Substitutions in a minibinder directed at a hydrogenase maturation protease

Target, the hydrogenase maturation protease of Prochlorothrix hollandica: MGKTLGKTLIIGYGNTLRQDDGVGYGMAETVAEWGLPGVTCRSVHQLTPDLALLLVEVEQVIFIDVFRWQGEPGDRPSYRVEPVAVGGTRNPVGHSCNPRSILALGRSLFGATCTATWLLIPGQDFGFGETLSPLTIAAQAEALAYLNAILIPDAPS

Starting binder, 77 residues: SRRTRAEREREVYRLLARVYRELAKVYGVEDPEEVRRELEELIRLKEERLLEIAREPDPRERARLIIQLAAASLESR

In silico complex, binder last:
Amino acid sequence: MGKTLGKTLIIGYGNTLRQDDGVGYGMAETVAEWGLPGVTCRSVHQLTPDLALLLVEVEQVIFIDVFRWQGEPGDRPSYRVEPVAVGGTRNPVGHSCNPRSILALGRSLFGATCTATWLLIPGQDFGFGETLSPLTIAAQAEALAYLNAILIPDAPS
Amino acid sequence: SRRTRAEREREVYRLLARVYRELAKVYGVEDPEEVRRELEELIRLKEERLLEIAREPDPRERARLIIQLAAASLESR
């Protein structure tokens, strides 16, 4: 019997009116529909500092965002999974709120001890609109399968 | 809850100071003198709002409101 996964927080963010920039928002909505016990989801258009309060109650947080794909035609990028570093260098210049700052606030102000992971989905189109590009749809499907695999424990042996 | 009004008010001001100092780092305000000056101005300008927040019985909601107040101040710089 493995350990319980503990409480997981999913924060998907992005502008749903800018095509692929909405993928993180939409993925968090999709995961919420799975109704998984121990998994809490938030879909937001941008990160805000009060999200740091949510980190106290969970063992892990997964931030879902887009990254701009600039590779060659014909290449097929995939999602990326990266840790959000704690105790790294100072906050990036000019940024008001990102996953590193939210994690830092949660730890500094509220004693949060969760791990933090960045799930990054490649995006191609960022014009006005709500439709995801085919590249982003395909990567989203792979990333949702990944989330399904890590959030739903195997049956007991 | 039976906390006195004065105790809740002190807790609100103490938390605001901690929150403001940490958020100032996120927003790139690193001069301690500037942070102190701006925090004092925020307290002066928003005293009635802070007292309203102190009447909120849920400490998590108080913290959320304090974070929002501090962030709004720093974003408007």

The target site comprised helical residues around Pro49, Asp50 and Leu53, a helical stretch bearing Ser101, Leu105, Ser108, Leu109 and Phe110, and nearby loops including His95 to Cys97. The binder initially met it through helix 1 (Arg18, Val19, Glu22, Leu23, Val26) and helix 3 (Arg60, Ala63, Arg64, Ile67, Ala71). All structures and outcomes were computed, and none was measured. Each step substituted binder residues in the running best, and only improvements were carried forward.

Step 1. The predicted outcome of alanine in place of Arg18, valine in place of Ile67 and leucine in place of Ala71 was a large loss. No reliable pose emerged. Arg18 had rested on target Leu109, and Ile67 on target Pro49, Asp50, Leu53 and Phe110. Shortening both may have removed nonpolar contact, while leucine may have crowded target Pro49.

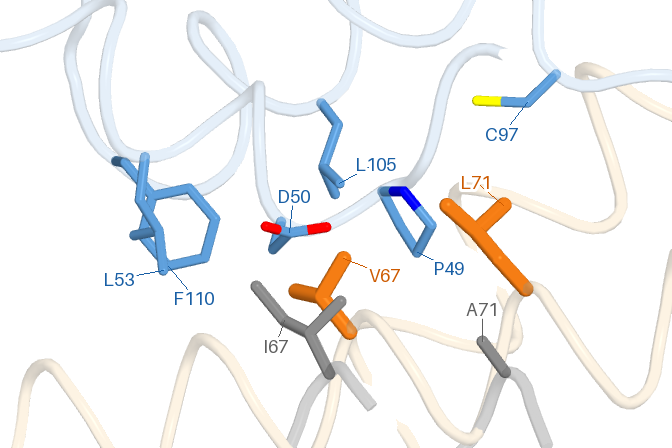
Valine in place of Ile67 and leucine in place of Ala71 near target Pro49, Leu53 and Phe110, with old side chains gray, new ones orange and target residues blue. In every panel, a dashed line is a polar contact in that particular model; a bond that most other predictions lack is treated as absent in the text.

Step 2. With isoleucine in place of Arg18, methionine in place of Val19 and arginine in place of Ile67, modelled binding was severely compromised. The complex could not be placed with confidence. A charge in the largely hydrophobic setting of position 67 was a plausible cause, although both helix 1 substitutions also altered side chains touching target Leu109.

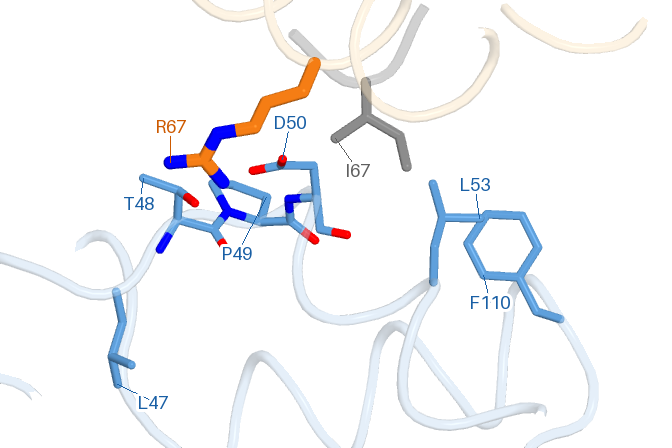
Arginine in place of Ile67, overlaid on the earlier pose, near target Pro49, Asp50 and Phe110.

Step 3. Glutamate in place of Arg18, arginine in place of Lys25 and leucine in place of Ala63 decreased predicted affinity. The pose was again uncertain. Lys25 had made no steady contact, so suspicion fell on the charge reversal beside target Leu109 or the added bulk against target Leu53.

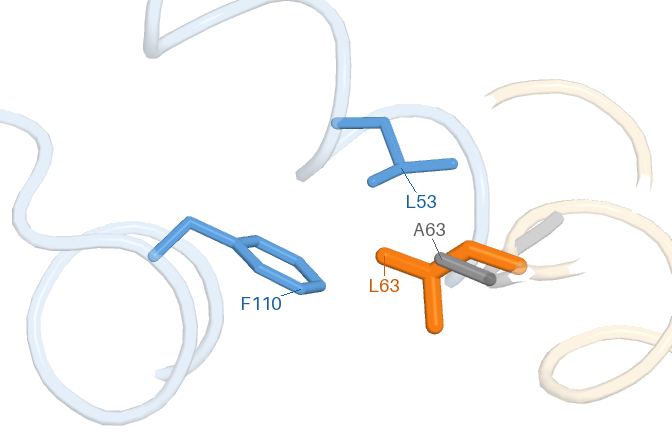
Leucine in place of Ala63, with target Leu53 and Phe110.

Step 4. Given isoleucine in place of Leu23, glutamate in place of Leu45 and methionine in place of Ile67, the binder's predicted hold tightened. Ile23 preserved the contacts with target Pro49 and Leu105, and Glu45, in helix 2, lay outside the interface. Met67 kept target Pro49, Asp50 and Phe110 but exchanged Leu53 for Leu109, while binder Arg64 left target Asp50. Flexible, unbranched methionine may have fitted this hydrophobic patch better. This variant became the running best.

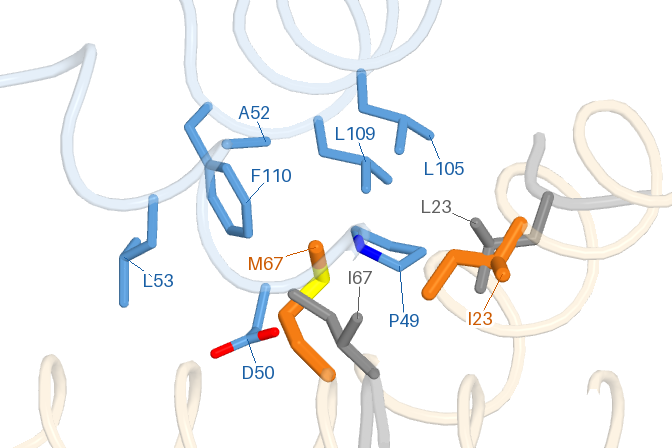
Methionine in place of Ile67 and isoleucine in place of Leu23, among target Pro49, Leu105, Leu109 and Phe110.

Step 5. Computed affinity after alanine in place of Val19, asparagine in place of Ile23 and aspartate in place of Met67 stood far below that of the running best. No dependable pose was found. Polar groups at 23 and 67 probably suited the nonpolar surface poorly, and Asp67 may also have been repelled by target Asp50.

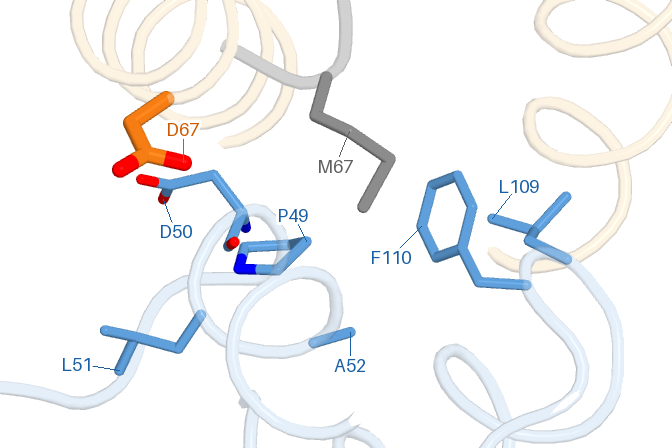
Aspartate in place of Met67, overlaid on the earlier pose, near target Pro49, Asp50 and Phe110.

Step 6. For lysine in place of Val19, lysine in place of Arg60 and valine in place of Arg64, the predicted outcome was a large loss. The binding mode was unresolved. Lys19 would have brought a charge against target Leu109, and valine might not have reached target Leu53 as Arg64 had. Lys60 retained the charge that had paired with target Glu57.

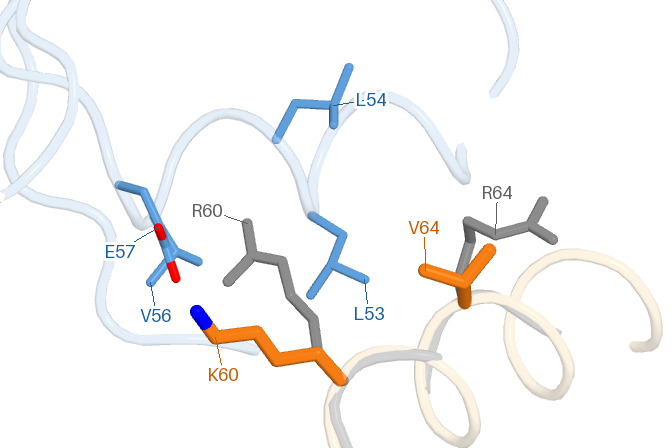
Lysine in place of Arg60 and valine in place of Arg64, overlaid on the earlier pose, near target Leu53 and Glu57.

Step 7. With alanine in place of Val19 and phenylalanine in place of Arg60, modelled binding improved. Ala19 only grazed target Leu109. Phe60 gave up the salt bridge to target Glu57 but still lay against Leu53, a suitable partner for an aromatic ring. The salt bridge thus appeared dispensable, and Ala19 was unlikely to have caused the loss in step 5 by itself. Both substitutions were carried forward.

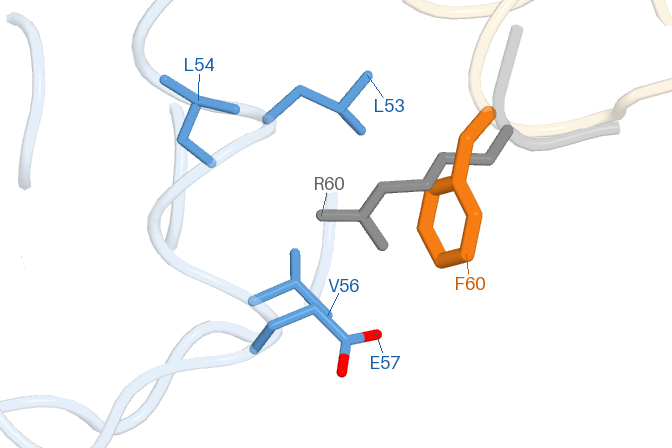
Phenylalanine in place of Arg60, with target Leu53 and Glu57.

Step 8. Leucine in place of Val26, valine in place of Ala63 and arginine in place of Glu75 greatly decreased predicted affinity. Leu26 kept target Ser101 and Leu105 but lost Cys97, and binder Tyr27 lost a backbone hydrogen bond with target His95. Val63 added target Phe110 to its contact with Leu53, and position 75 remained peripheral. The longer side chain at 26 may have disturbed the fit against the target loop.

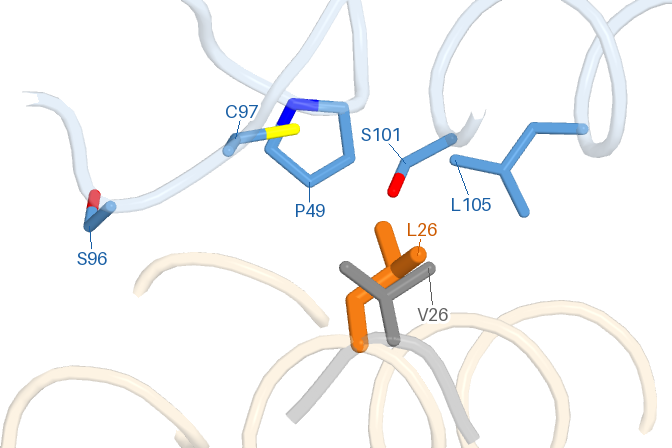
Leucine in place of Val26, with target Cys97, Ser101 and Leu105.

Step 9. Given proline in place of Ala17, arginine in place of Leu65 and arginine in place of Glu75, the predicted hold tightened. Positions 17 and 65 had no steady target contact before or after, and position 75 merely brushed target Thr48 instead of Gln46. Binder Leu15 newly met target Phe110, perhaps through an adjustment of helix 1, but the substituted residues' own contacts did not explain the gain. This variant became the running best.

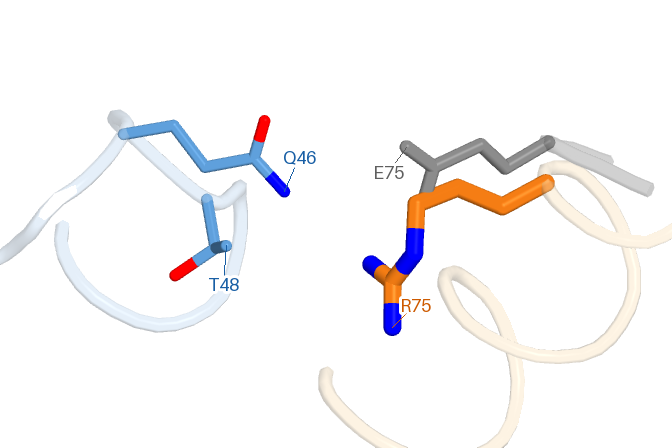
Arginine in place of Glu75, with target Gln46 and Thr48.

Step 10. Computed affinity after alanine in place of Val26 and glycine in place of Ala71 stood far below that of the running best. The pose shifted. Val26 had sat against target Cys97, Ser101 and Leu105, whereas alanine only skimmed Asn91, Ser96 and Ser101. Gly71 scarcely reached target Pro49. Both truncations probably left gaps, and glycine may also have destabilized helix 3.

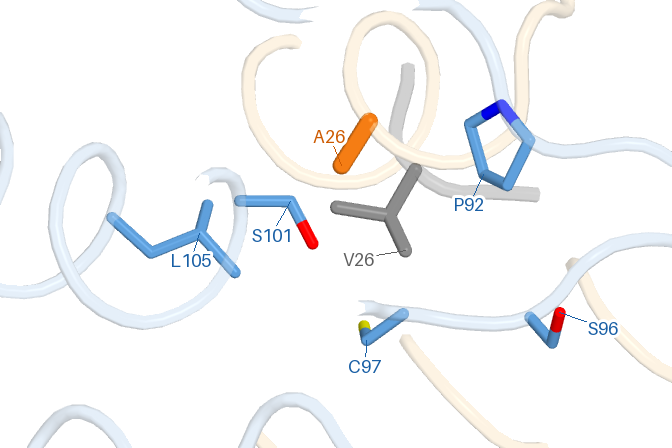
Alanine in place of Val26, with target Ser96, Cys97, Ser101 and Leu105.

Step 11. The predicted outcome of leucine in place of Ile23, arginine in place of Phe60 and isoleucine in place of Met67, all reversions, was a large loss. Leu23 kept the same partners. Where Phe60 had by then only grazed target Leu53, Arg60 hydrogen-bonded to its backbone and regained the Glu57 salt bridge. Ile67 traded target Leu109 for Leu53. Elsewhere, binder Leu15, Tyr27 and Gln68 parted from target Phe110, Pro49 and Asp50, respectively. The restored polar bonds apparently did not offset the lost packing.

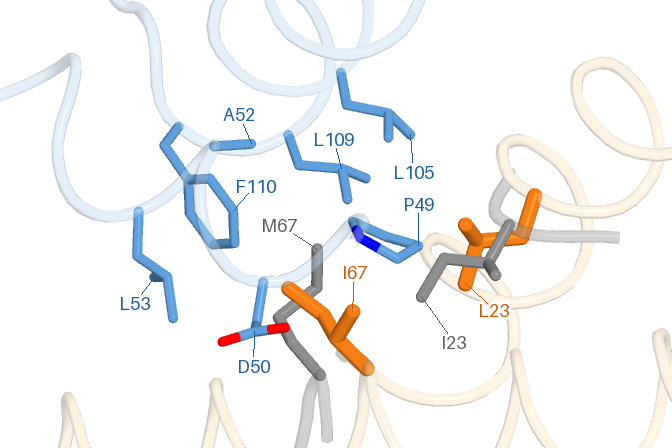
Isoleucine in place of Met67 and leucine in place of Ile23, among target Pro49, Leu53, Leu105 and Leu109.

Step 12. With aspartate in place of Glu22, threonine in place of Val26 and isoleucine in place of Phe60, modelled binding was severely compromised. No credible pose remained. Aspartate shortened a side chain that had lain on target Leu109, and threonine put a hydroxyl where valine had offered a methyl near target Cys97 and Leu105. Either could have mattered, as could losing the ring at 60.

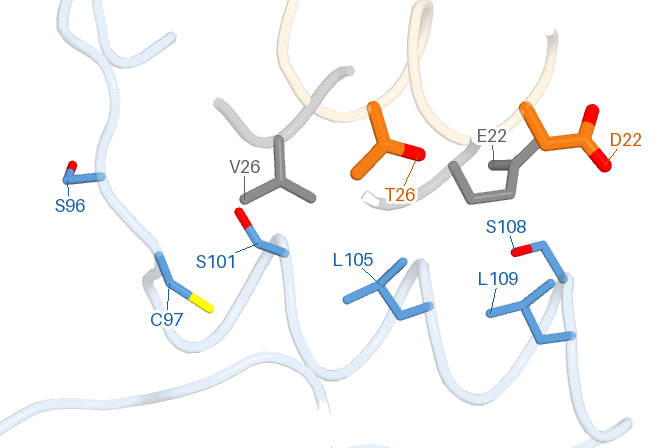
Threonine in place of Val26 and aspartate in place of Glu22, overlaid on the earlier pose, near target Cys97, Leu105 and Leu109.

Step 13. Aspartate in place of Glu22, isoleucine in place of Val26 and glutamine in place of Arg64 sharply decreased predicted affinity. The pose was indeterminate. Isoleucine added bulk at an apparently snug position, and glutamine shortened the side chain touching target Leu53. Asp22, shared with step 12, was also suspect but was never tested alone.

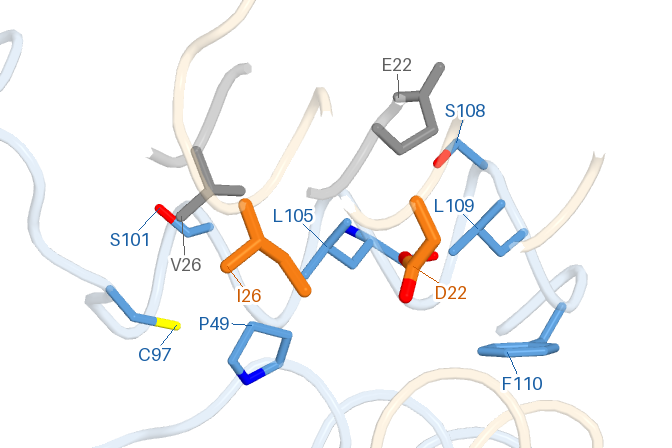
Isoleucine in place of Val26 and aspartate in place of Glu22, overlaid on the earlier pose, near target Cys97, Leu105 and Leu109.

Step 14. Given threonine in place of Arg18, glutamine in place of Tyr27 and asparagine in place of Gly28, the predicted hold loosened greatly. Thr18 lost arginine's hydrogen bond to the target Ser108 backbone and most contact with Leu109. Gln27 kept target His95 but not Pro49. Binder Leu15 and Val26 also left target Phe110 and Cys97, respectively. New hydrogen bonds from loop residue Asn28 to the backbone of target Asn91 and Pro92 seemingly could not compensate.

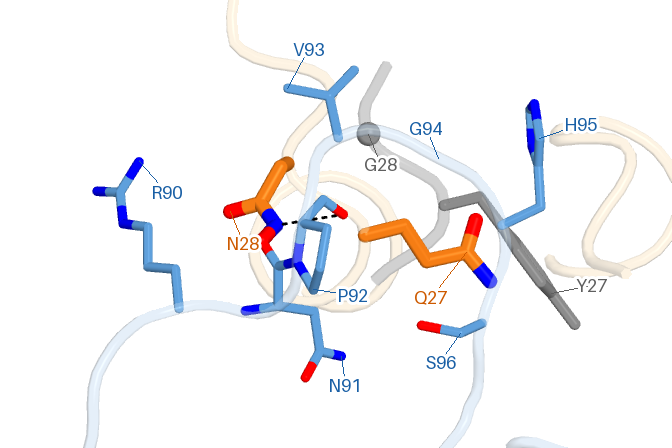
Glutamine in place of Tyr27 and asparagine in place of Gly28, with target Asn91, Pro92 and His95.

Step 15. Computed affinity after glutamine in place of Leu15 and phenylalanine in place of Tyr27 stood far below that of the running best. No pose could be trusted. Glutamine offered a polar amide to target Phe110, probably a poor exchange for leucine. Phenylalanine retained the ring that had met target Pro49 and His95, and the contacts did not show whether the missing hydroxyl mattered.

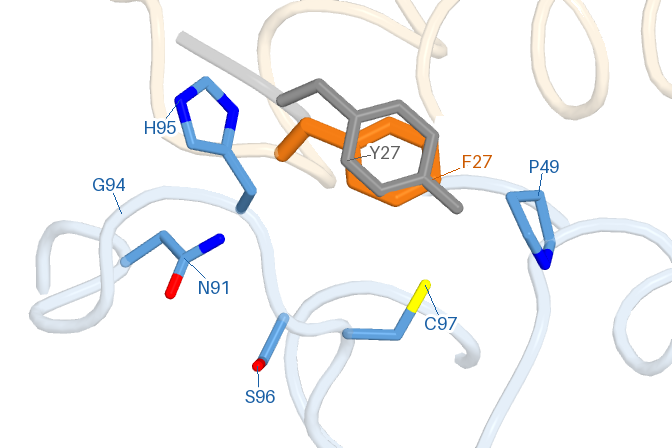
Phenylalanine in place of Tyr27, with target Pro49 and His95.

Step 16. For isoleucine in place of Leu15, lysine in place of Ala19 and tyrosine in place of Arg75, the predicted outcome was a large loss. The complex lacked a convincing pose. As in step 6, lysine would have carried a charge toward target Leu109. Isoleucine's different branching may have spoiled the contact with target Phe110, whereas Arg75 had had little contact to lose.

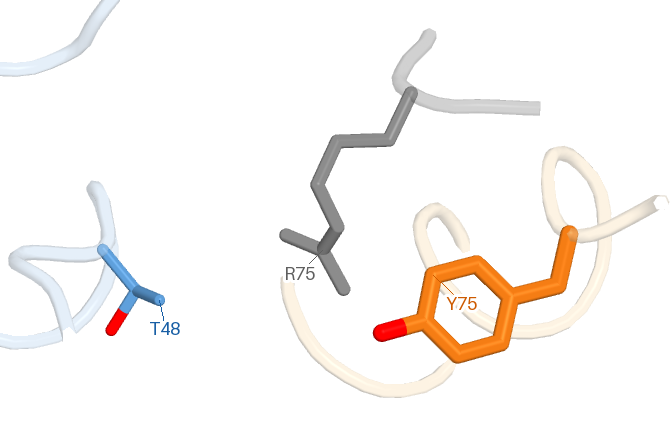
Tyrosine in place of Arg75, overlaid on the earlier pose, with target Thr48.

Step 17. With phenylalanine in place of Ile23 and tryptophan in place of Arg64, modelled binding was severely compromised. Phe23 added target Asp50 to Pro49 and Leu105, and Trp64 spread beyond target Leu53 to Asp50, Leu51 and Leu54. However, binder Met67 left target Pro49 for Leu53, and binder Leu15 lost target Phe110. The large rings may have gained contact by displacing better-fitting neighbors.

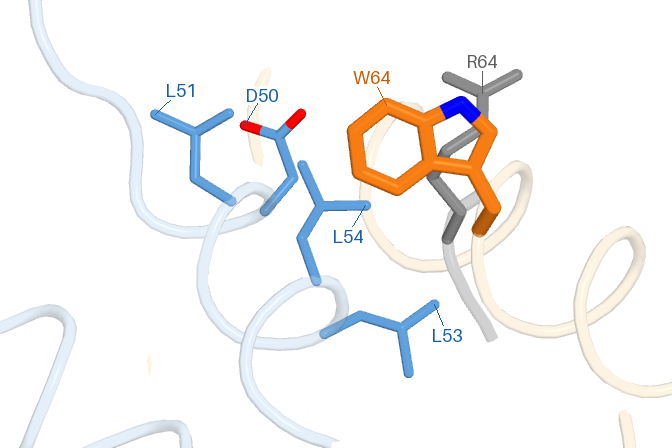
Tryptophan in place of Arg64, with target Asp50, Leu51, Leu53 and Leu54.

The best design overall came from step 9 and combined the substitutions of steps 4, 7 and 9. Its interface was modelled with confidence, and its predicted binding far exceeded that of the starting binder.

Final binder: SRRTRAEREREVYRLLPRAYREIAKVYGVEDPEEVRRELEELIREKEERLLEIAREPDPFERARRIMQLAAASLRSR

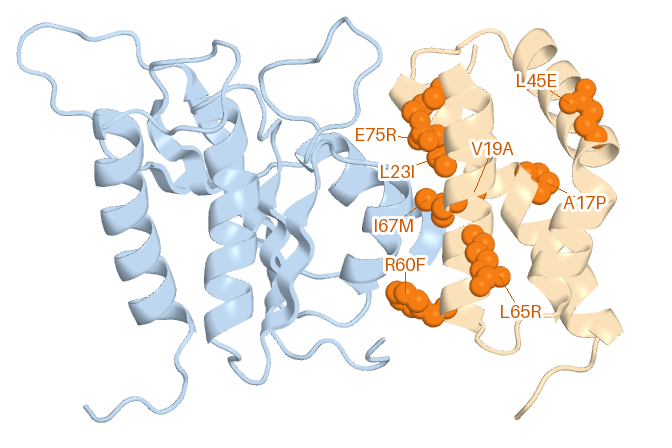
The final complex, with the target pale blue, the binder pale orange and side chains differing from the start as orange spheres.

Although no substitution was tested alone, the predictions favored closely fitted nonpolar side chains at the center: Met67 against target Pro49, Leu109 and Phe110, Ile23 against Pro49 and Leu105, Val26 against Cys97, Ser101 and Leu105, and Leu15 against Phe110. They favored small residues at binder positions 19, 63 and 71, and the Tyr27 ring against target Pro49 and His95. Long polar side chains suited the rim, where binder Arg18 and Glu22 lay on target Leu109, Arg64 on Leu53, and Arg18 and Gln68 hydrogen-bonded to Ser108 and Asp50, respectively. The predictions disfavored variants that placed charge at 19 or 67, replaced Arg18 or Val26, or put large rings at 23 and 64, and they did not reward added polar bonds that came at the expense of central packing.